Designing a minibinder against a plant rhamnosyltransferase

The target is a 105-residue portion of a putative UDP-rhamnose:rhamnosyltransferase 1 from Petrosaviidae. Its site combines a strand near the N-terminus, a neighboring helix and nearby loops.

Target sequence: MDASSGSMHVLMLPWLAFGHILPFTELAKRIARQGRRVTLLSTPRNTRRLIRIPPELAGLVRVVDVHLPHVEGLPEDAEASIDLPSDDPRPYLRQAYDVAFADKL

Starting minibinder, 77 residues: LRFIRRLVDALYRAVLDFLDEEEEEEEEEEEEDNVVVYAANLFPDDDDDDDSDYVLRFRKKGKGPKVGEVRLRIKKD

Co-folded model of the target and the binder:
């Protein structure tokens, strides 16, 4: 009996890399199958290309898209490390992540 | 066994362990029927990308910066 799910809600803010987004999506689905609600923060491009929630879990896994702020030096459409042409803009991606996601903590 | 499966299994166990502990503690407090927020924040630190730690940080709504932290280090083959 799932008596624990009423007051507990899991919020996930994976780092913006495929190696983090994909495992956390699987984790969210597994937690939801136990009856717990999960909110998974993402960005529009990453949601379209990576996140698939089965219809039976759509009531428990809520994907919330956040738009990254403009950051000088970050390519306009970059929403994950794979979108970067090199390692040079990586600190700007982290900066955008911190502004967009960390405020939700 | 695949790396992703091992990673998800480890993360899942850590989350379940934390959630079970929180429910025991909440028995003493009146619930507002509010969302209890737990943040899983996996920042790669300054280390190499392939050697990143997966850090789970847990926070209850209305509490301070964090309530607990679990660090998982899953190496690629």
């Amino acid at each position: 009996m799932d008596a624990s799910s009423g007051s507990m809600h899991v919020l996930m803010l994976p780092w913006l890399a495929f190696g983090h987004i994909l495992p956390f999506t699987e984790l969210a689905k597994r937690i939801a199958r136990q009856g717990r609600r999960v909110t998974l923060l993402s960005t529009p491009r990453n949601t379209r290309r990576l996140i698939r929630i089965p219809p039976e879990l759509a009531g428990l896994v809520r994907v919330v898209d956040v738009h990254l702020p403009h950051v000088e030096g970050l390519p306009e459409d970059a929403e994950a490390s794979i979108d970067l042409p090199s390692d040079d803009p990586r600190p700007y991606l982290r900066q955008a992540y911190d502004v967009a996601f960390a405020d939700k903590l | 066994l695949r790396f992703i499966r091992r990673l998800v299994d480890a993360l899942y166990r850590a989350v379940l362990d934390f959630l079970d502990e929180e429910e025991e503690e909440e028995e003493e407090e009146e619930e507002e029927d509010n969302v209890v927020v737990y943040a899983a924040n996996l920042f790669p630190d300054d280390d190499d990308d392939d050697d990143s730690d997966y850090v789970l940080r847990f926070r209850k709504k209305g509490k301070g910066p964090k309530v607990g932290e679990v660090r998982l280090r899953i190496k690629k083959d």

The binder's first helix lies along the target's P23, L27 and I31, while its first strand pairs with the target's strand from H9 to L13. All structures and binding effects here are inferred by computation, not observed. Each design applies a few swaps to the parent, the best binder so far.

For the E22R+A39G design, we'd expect binding on par with the parent's. Arginine rests against the target's M8 as glutamate did, and glycine, like alanine, only grazes the target. The binder's A40 loses a backbone hydrogen bond to the target's L13, at no evident cost. The parent stays.

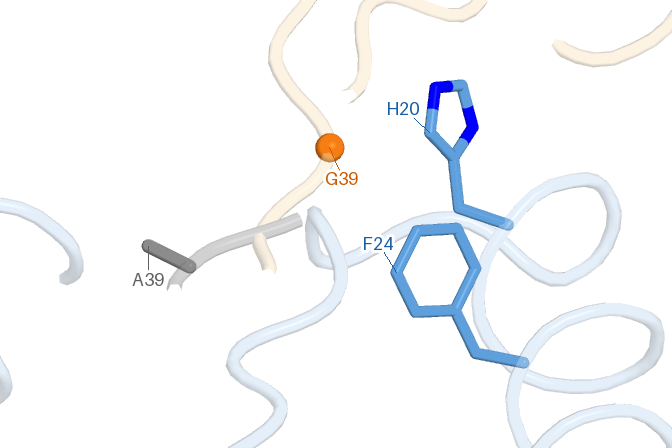
A39G near the target's H20 and F24, with the old side chain in gray, the new in orange and target residues in blue. Each close-up shows one of several predicted models, with close polar atoms joined by dashes; the discussion ignores those that don't recur across predictions.

Y12I+N41F is predicted to hurt binding. The parent's Y12 spans the target's L27, R30, I31 and Q34 and hydrogen-bonds to Q34, whereas its N41 makes only glancing contact. Isoleucine may be too short to replace the ring, but the design has no reliable pose, and either swap could be responsible.

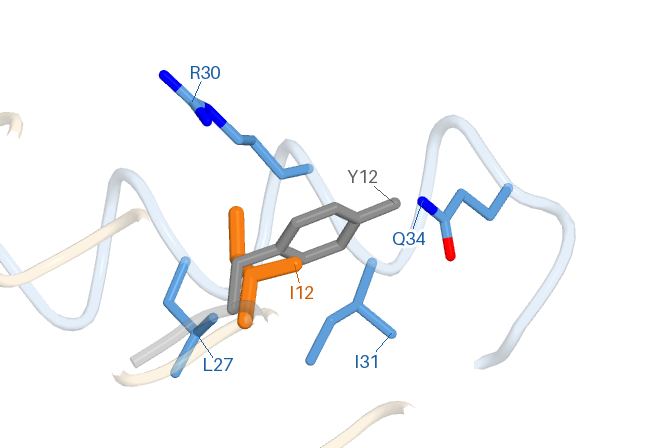
Y12I beside the target's L27, R30, I31 and Q34.

Predicted affinity for Y12F+V35K+L42F stays about the same. F12 keeps the tyrosine's packing without its hydrogen bond, suggesting that the ring matters more than the hydroxyl. K35 settles against the target's S7, and F42 takes over leucine's contacts with the target's H20 and F24. The parent is kept.

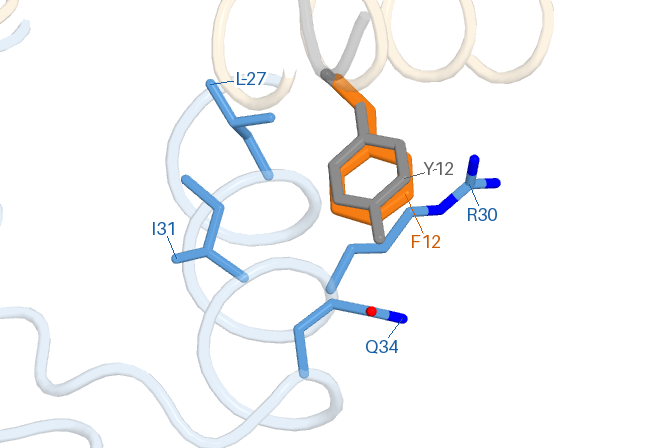
Y12F beside the target's L27, R30, I31 and Q34.

V8F+E23L+E31D is predicted to reduce affinity. In the parent, V8 fits against the target's P23 and E26, E23 forms a salt bridge with the target's R36, and E31 has no steady partner. Phenylalanine may crowd the helices and leucine cannot pair with arginine, although the new pose is too uncertain to confirm either explanation.

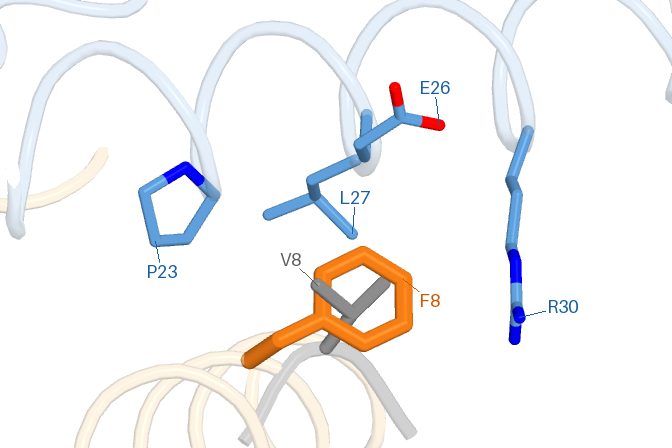
V8F near the target's P23, E26, L27 and R30.

For L11H+Y54W, we'd expect weaker binding than the parent's. The binder's L11 lies against the target's F24 and L27, an oily patch ill suited to polar histidine. Tryptophan lacks the hydroxyl with which the binder's Y54 can bond to the backbone of the target's G19. Both are plausible costs, but no dependable pose emerges.

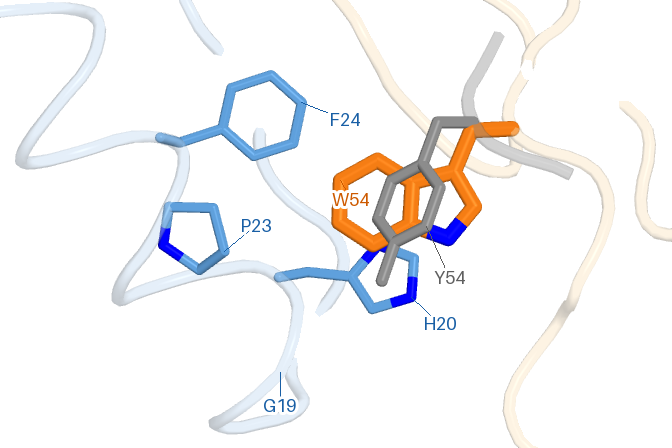
Y54W near the target's G19, H20, P23 and F24.

N34M+V36N+F43I neither helps nor hurts predicted binding, so the parent stands. Binder position 34 remains unengaged. N36 loses valine's contact with the target's M8 but keeps the backbone bond to H9. I43 gives up phenylalanine's contacts with the target's W15, R94 and Y97, which therefore appear dispensable.

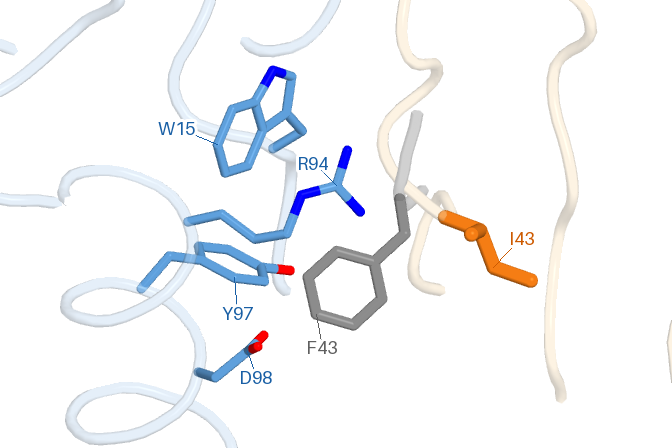
F43I near the target's W15, R94, Y97 and D98.

Predicted affinity for E23Y+E31R+Y38D goes down, and the pose cannot be trusted. The swaps remove the glutamate that pairs with the target's R36 and the tyrosine that covers its M8, besides reversing the charge at unengaged binder position 31. Aspartate is a poor strand former, so it may also disturb the backbone pairing with the target's L11.

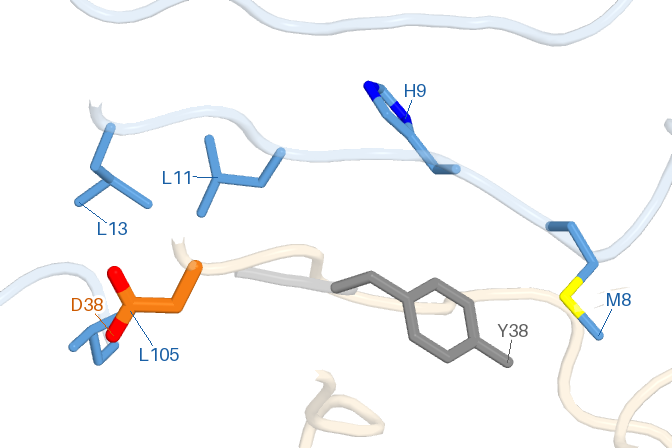
Y38D, overlaid on the parent's pose, near the target's M8, H9, L11, L13 and L105.

L42H+P44R is predicted to preserve affinity and is not adopted. Histidine loses leucine's hold on the target's H20 and F24, while binder position 44 moves from the target's W15 to its R94. The binder's Y12 also parts from the target's Q34. The contacts do not explain why these losses cost so little.

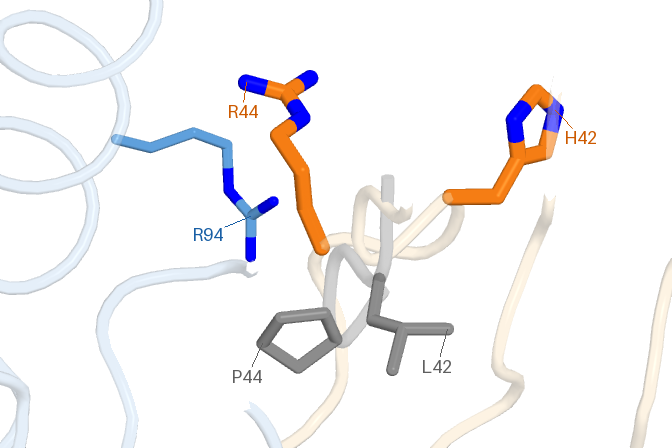
L42H and P44R with the target's R94.

For D33S+A39L+F43Q, we'd expect binding to match that of the parent, which remains in place. S33 only brushes the target's S7 and M8. L39 reaches the target's F24, which alanine did not, but the binder's L56 loses that same partner. Q43 makes no steady contact, again suggesting that the ring there is optional.

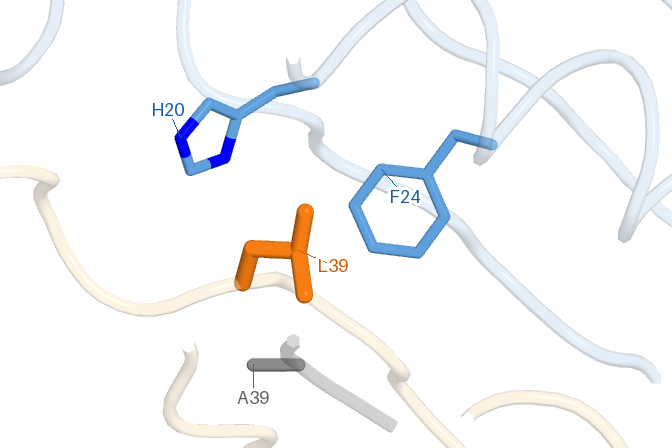
A39L near the target's H20 and F24.

V8Q+V15I+L56W hurts predicted binding. The parent's V8, V15 and L56 contact the target's P23, I31 and F24, respectively. Each replacement is larger, and glutamine is also polar, so overfilling these spaces is a reasonable guess. Without a credible pose, the cause stays open.

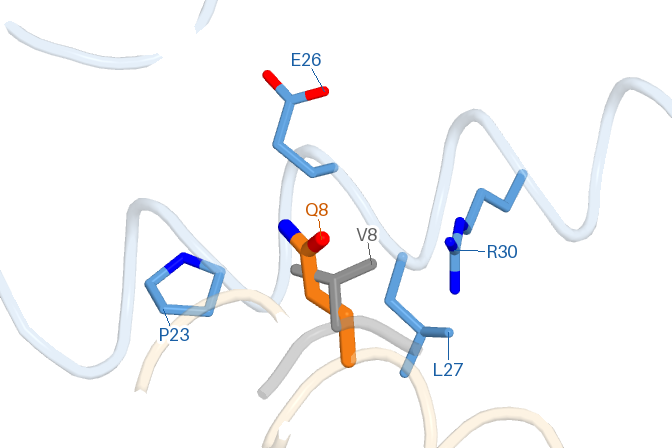
V8Q near the target's P23, E26, L27 and R30.

Predicted affinity for I4R+E24A+A39I goes up. R4 skims the target's L22 and P23, much as isoleucine skimmed P23, and binder position 24 stays out of contact. I39 now packs against the target's L105, although the binder's A40 loses its bond to the target's L13. Isoleucine's branched side chain suits a strand, which might explain why glycine and leucine brought no gain here, but the swaps cannot be separated. This design becomes the parent.

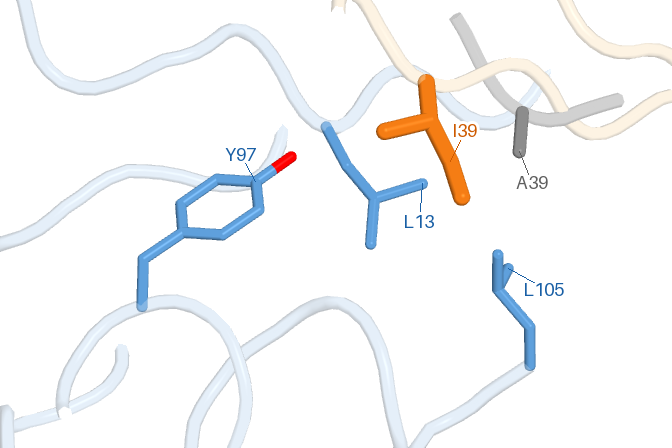
A39I near the target's L13, Y97 and L105.

V37T+N41Q is predicted to enhance affinity greatly. Threonine keeps valine's shape and its contact with the target's L11, while adding packing and a hydrogen bond with H9. Glutamine, longer than the unengaged asparagine, reaches the target's L13. The pose shifts, and the binder's V36 and Y38 gain backbone bonds to the target's S7 and H9. Fuller strand pairing probably outweighs the contacts lost with the target's F24 and H20. Both swaps carry forward.

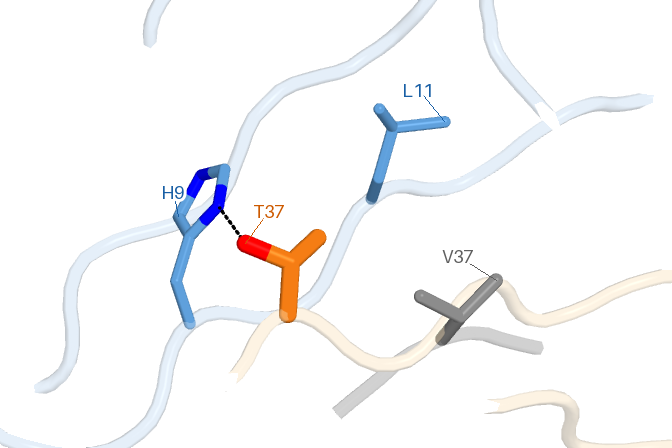
V37T beside the target's H9 and L11.

For V36S+Y38V+A40L, we'd expect stronger binding than the parent's. Where alanine offered only backbone bonds to the target's L11 and L13, leucine keeps them and also nestles against V10, M12 and F24. Filling this hydrophobic space is the likeliest benefit, though it is not tested alone. S36 and V38 stay paired with the target's strand but give up the bond to S7 and the contact with M8, respectively. The binder's T37 also loses its hydrogen bond to the target's H9. This design is the new parent.

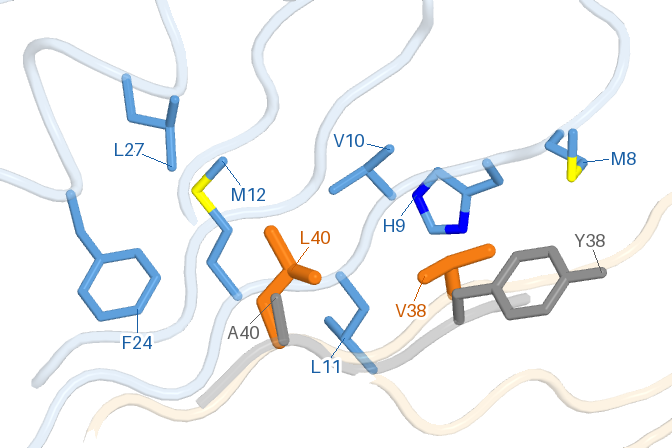
A40L and Y38V among the target's M8, H9, V10, L11, M12, F24 and L27.

E23T+P44Q+K61I leaves predicted binding about level, and the parent is retained. Threonine replaces the salt bridge to the target's R36 with a hydrogen bond, a polar link that the earlier leucine could not offer. Q44, like proline's backbone, bonds to the target's H20. I61 loses lysine's contacts with the target's L105, perhaps offset by a new bond from the binder's Q41 to the target's Y97.

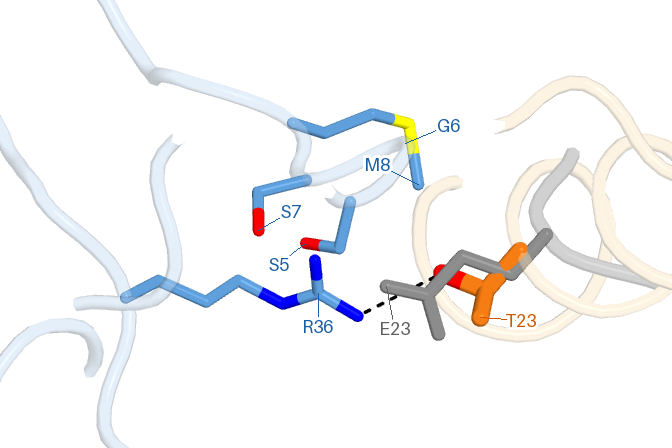
E23T near the target's S5, G6, S7, M8 and R36.

Predicted affinity for L11M+L16M is essentially unchanged. Flexible, nonpolar M11 keeps leucine's contact with the target's L27 and adds F24, while binder position 16 still has no steady partner. The binder's Y12 loses the target's Q34, so gain and loss may cancel. Neither swap is kept.

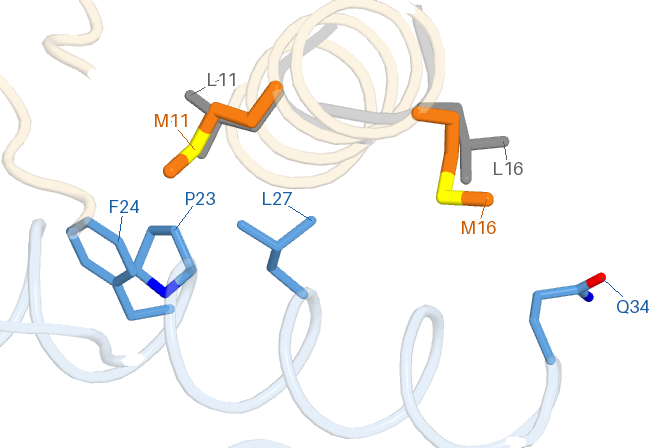
L11M and L16M with the target's P23, F24, L27 and Q34.

D45V+R59I is predicted to maintain affinity, leaving the parent in place. Valine forfeits aspartate's contacts with the target's W15 and its salt bridge to R94, while binder position 59 still only grazes the target's L105. New hydrogen bonds, from the binder's Q41 to the target's Y97 and from its L42 to the target's W15, may compensate.

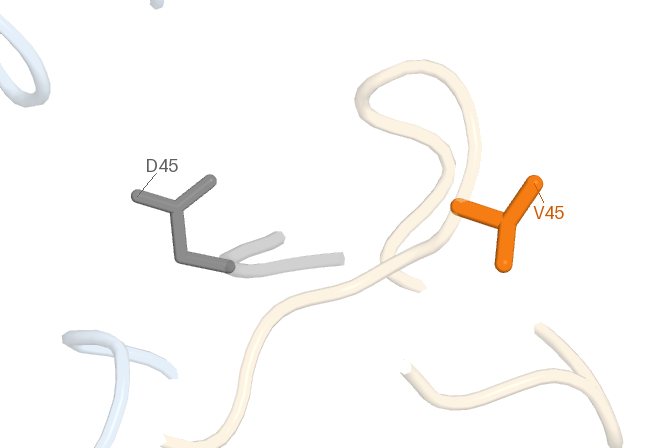
D45V, with no target residue close enough to be drawn.

For L7W+D46M, we'd expect much weaker binding than the parent's. Leucine sits against the target's P23, but tryptophan merely brushes G19, perhaps because it is too bulky for the gap between helices. M46 loses the backbone bond that aspartate made to the target's W15. The binder's I39 also loses the target's L13, so the disturbance extends beyond the swapped positions.

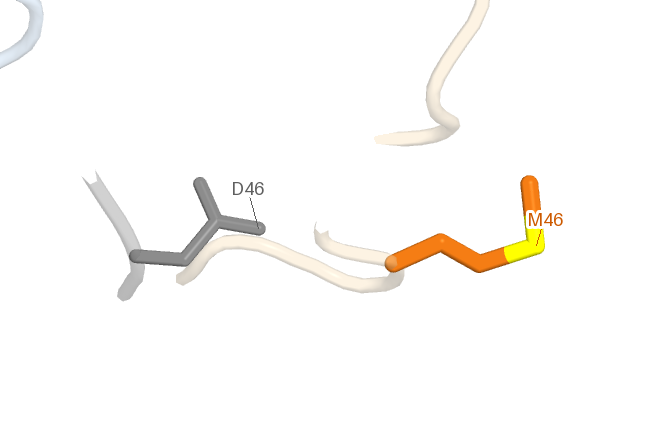
D46M, with no target residue close enough to be drawn.

N34L+Q41K hurts predicted binding badly. L34 loses asparagine's faint contact with the target's S7. In this parent, Q41 lies loosely among the target's L13, F24, Y97 and L105; lysine presses against L13, and the binder's I39 loses that contact. A charge in such nonpolar surroundings could be costly, and methionine at position 34 was tolerated earlier, but neither swap is isolated.

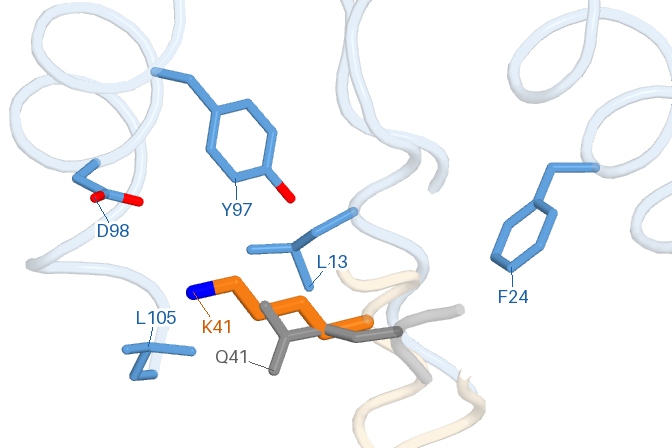
Q41K near the target's L13, F24, Y97, D98 and L105.

The best design overall is thus the one made by V36S+Y38V+A40L, carrying I4R+E24A+V36S+V37T+Y38V+A39I+A40L+N41Q relative to the start. It has a confidently modelled interface and is predicted to bind far more strongly than the starting binder.

Final sequence: LRFRRRLVDALYRAVLDFLDEEEAEEEEEEEEDNVSTVILQLFPDDDDDDDSDYVLRFRKKGKGPKVGEVRLRIKKD

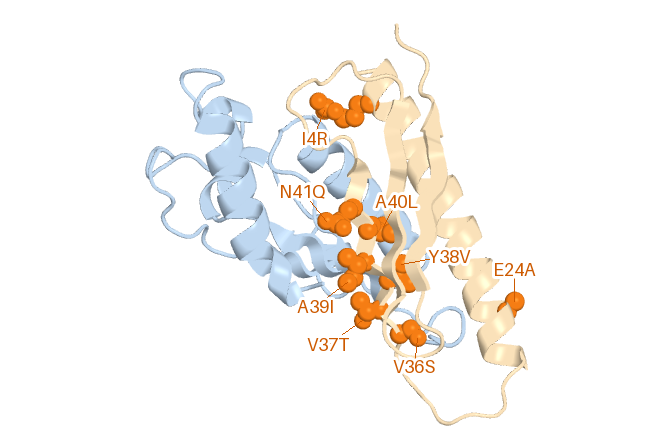
The final complex, with the target in pale blue, the binder in pale orange and side chains that differ from the start as orange spheres.

The predictions favor a binder that pairs a strand with the target's H9 to L13 and lays a helix along its P23 to Q34. On the binder's strand, positions 36, 38 and 40 supply the backbone bonds. The preferred combination has threonine at 37, valine at 38, isoleucine at 39, leucine at 40 to fill the space by the target's V10, M12 and F24, and neutral glutamine at 41.

On the binder's helix, the predictions favor leucine at 7, valine at 8 and 15, leucine or methionine at 11, an aromatic ring at 12, and glutamate or threonine at 23 facing the target's R36. Binder positions 42 to 45 are more forgiving. Because the swaps come in groups, the warnings are tentative: avoid added bulk at 7 and 8, a polar residue at 11, loss of the ring at 12, and charges at 38 or 41.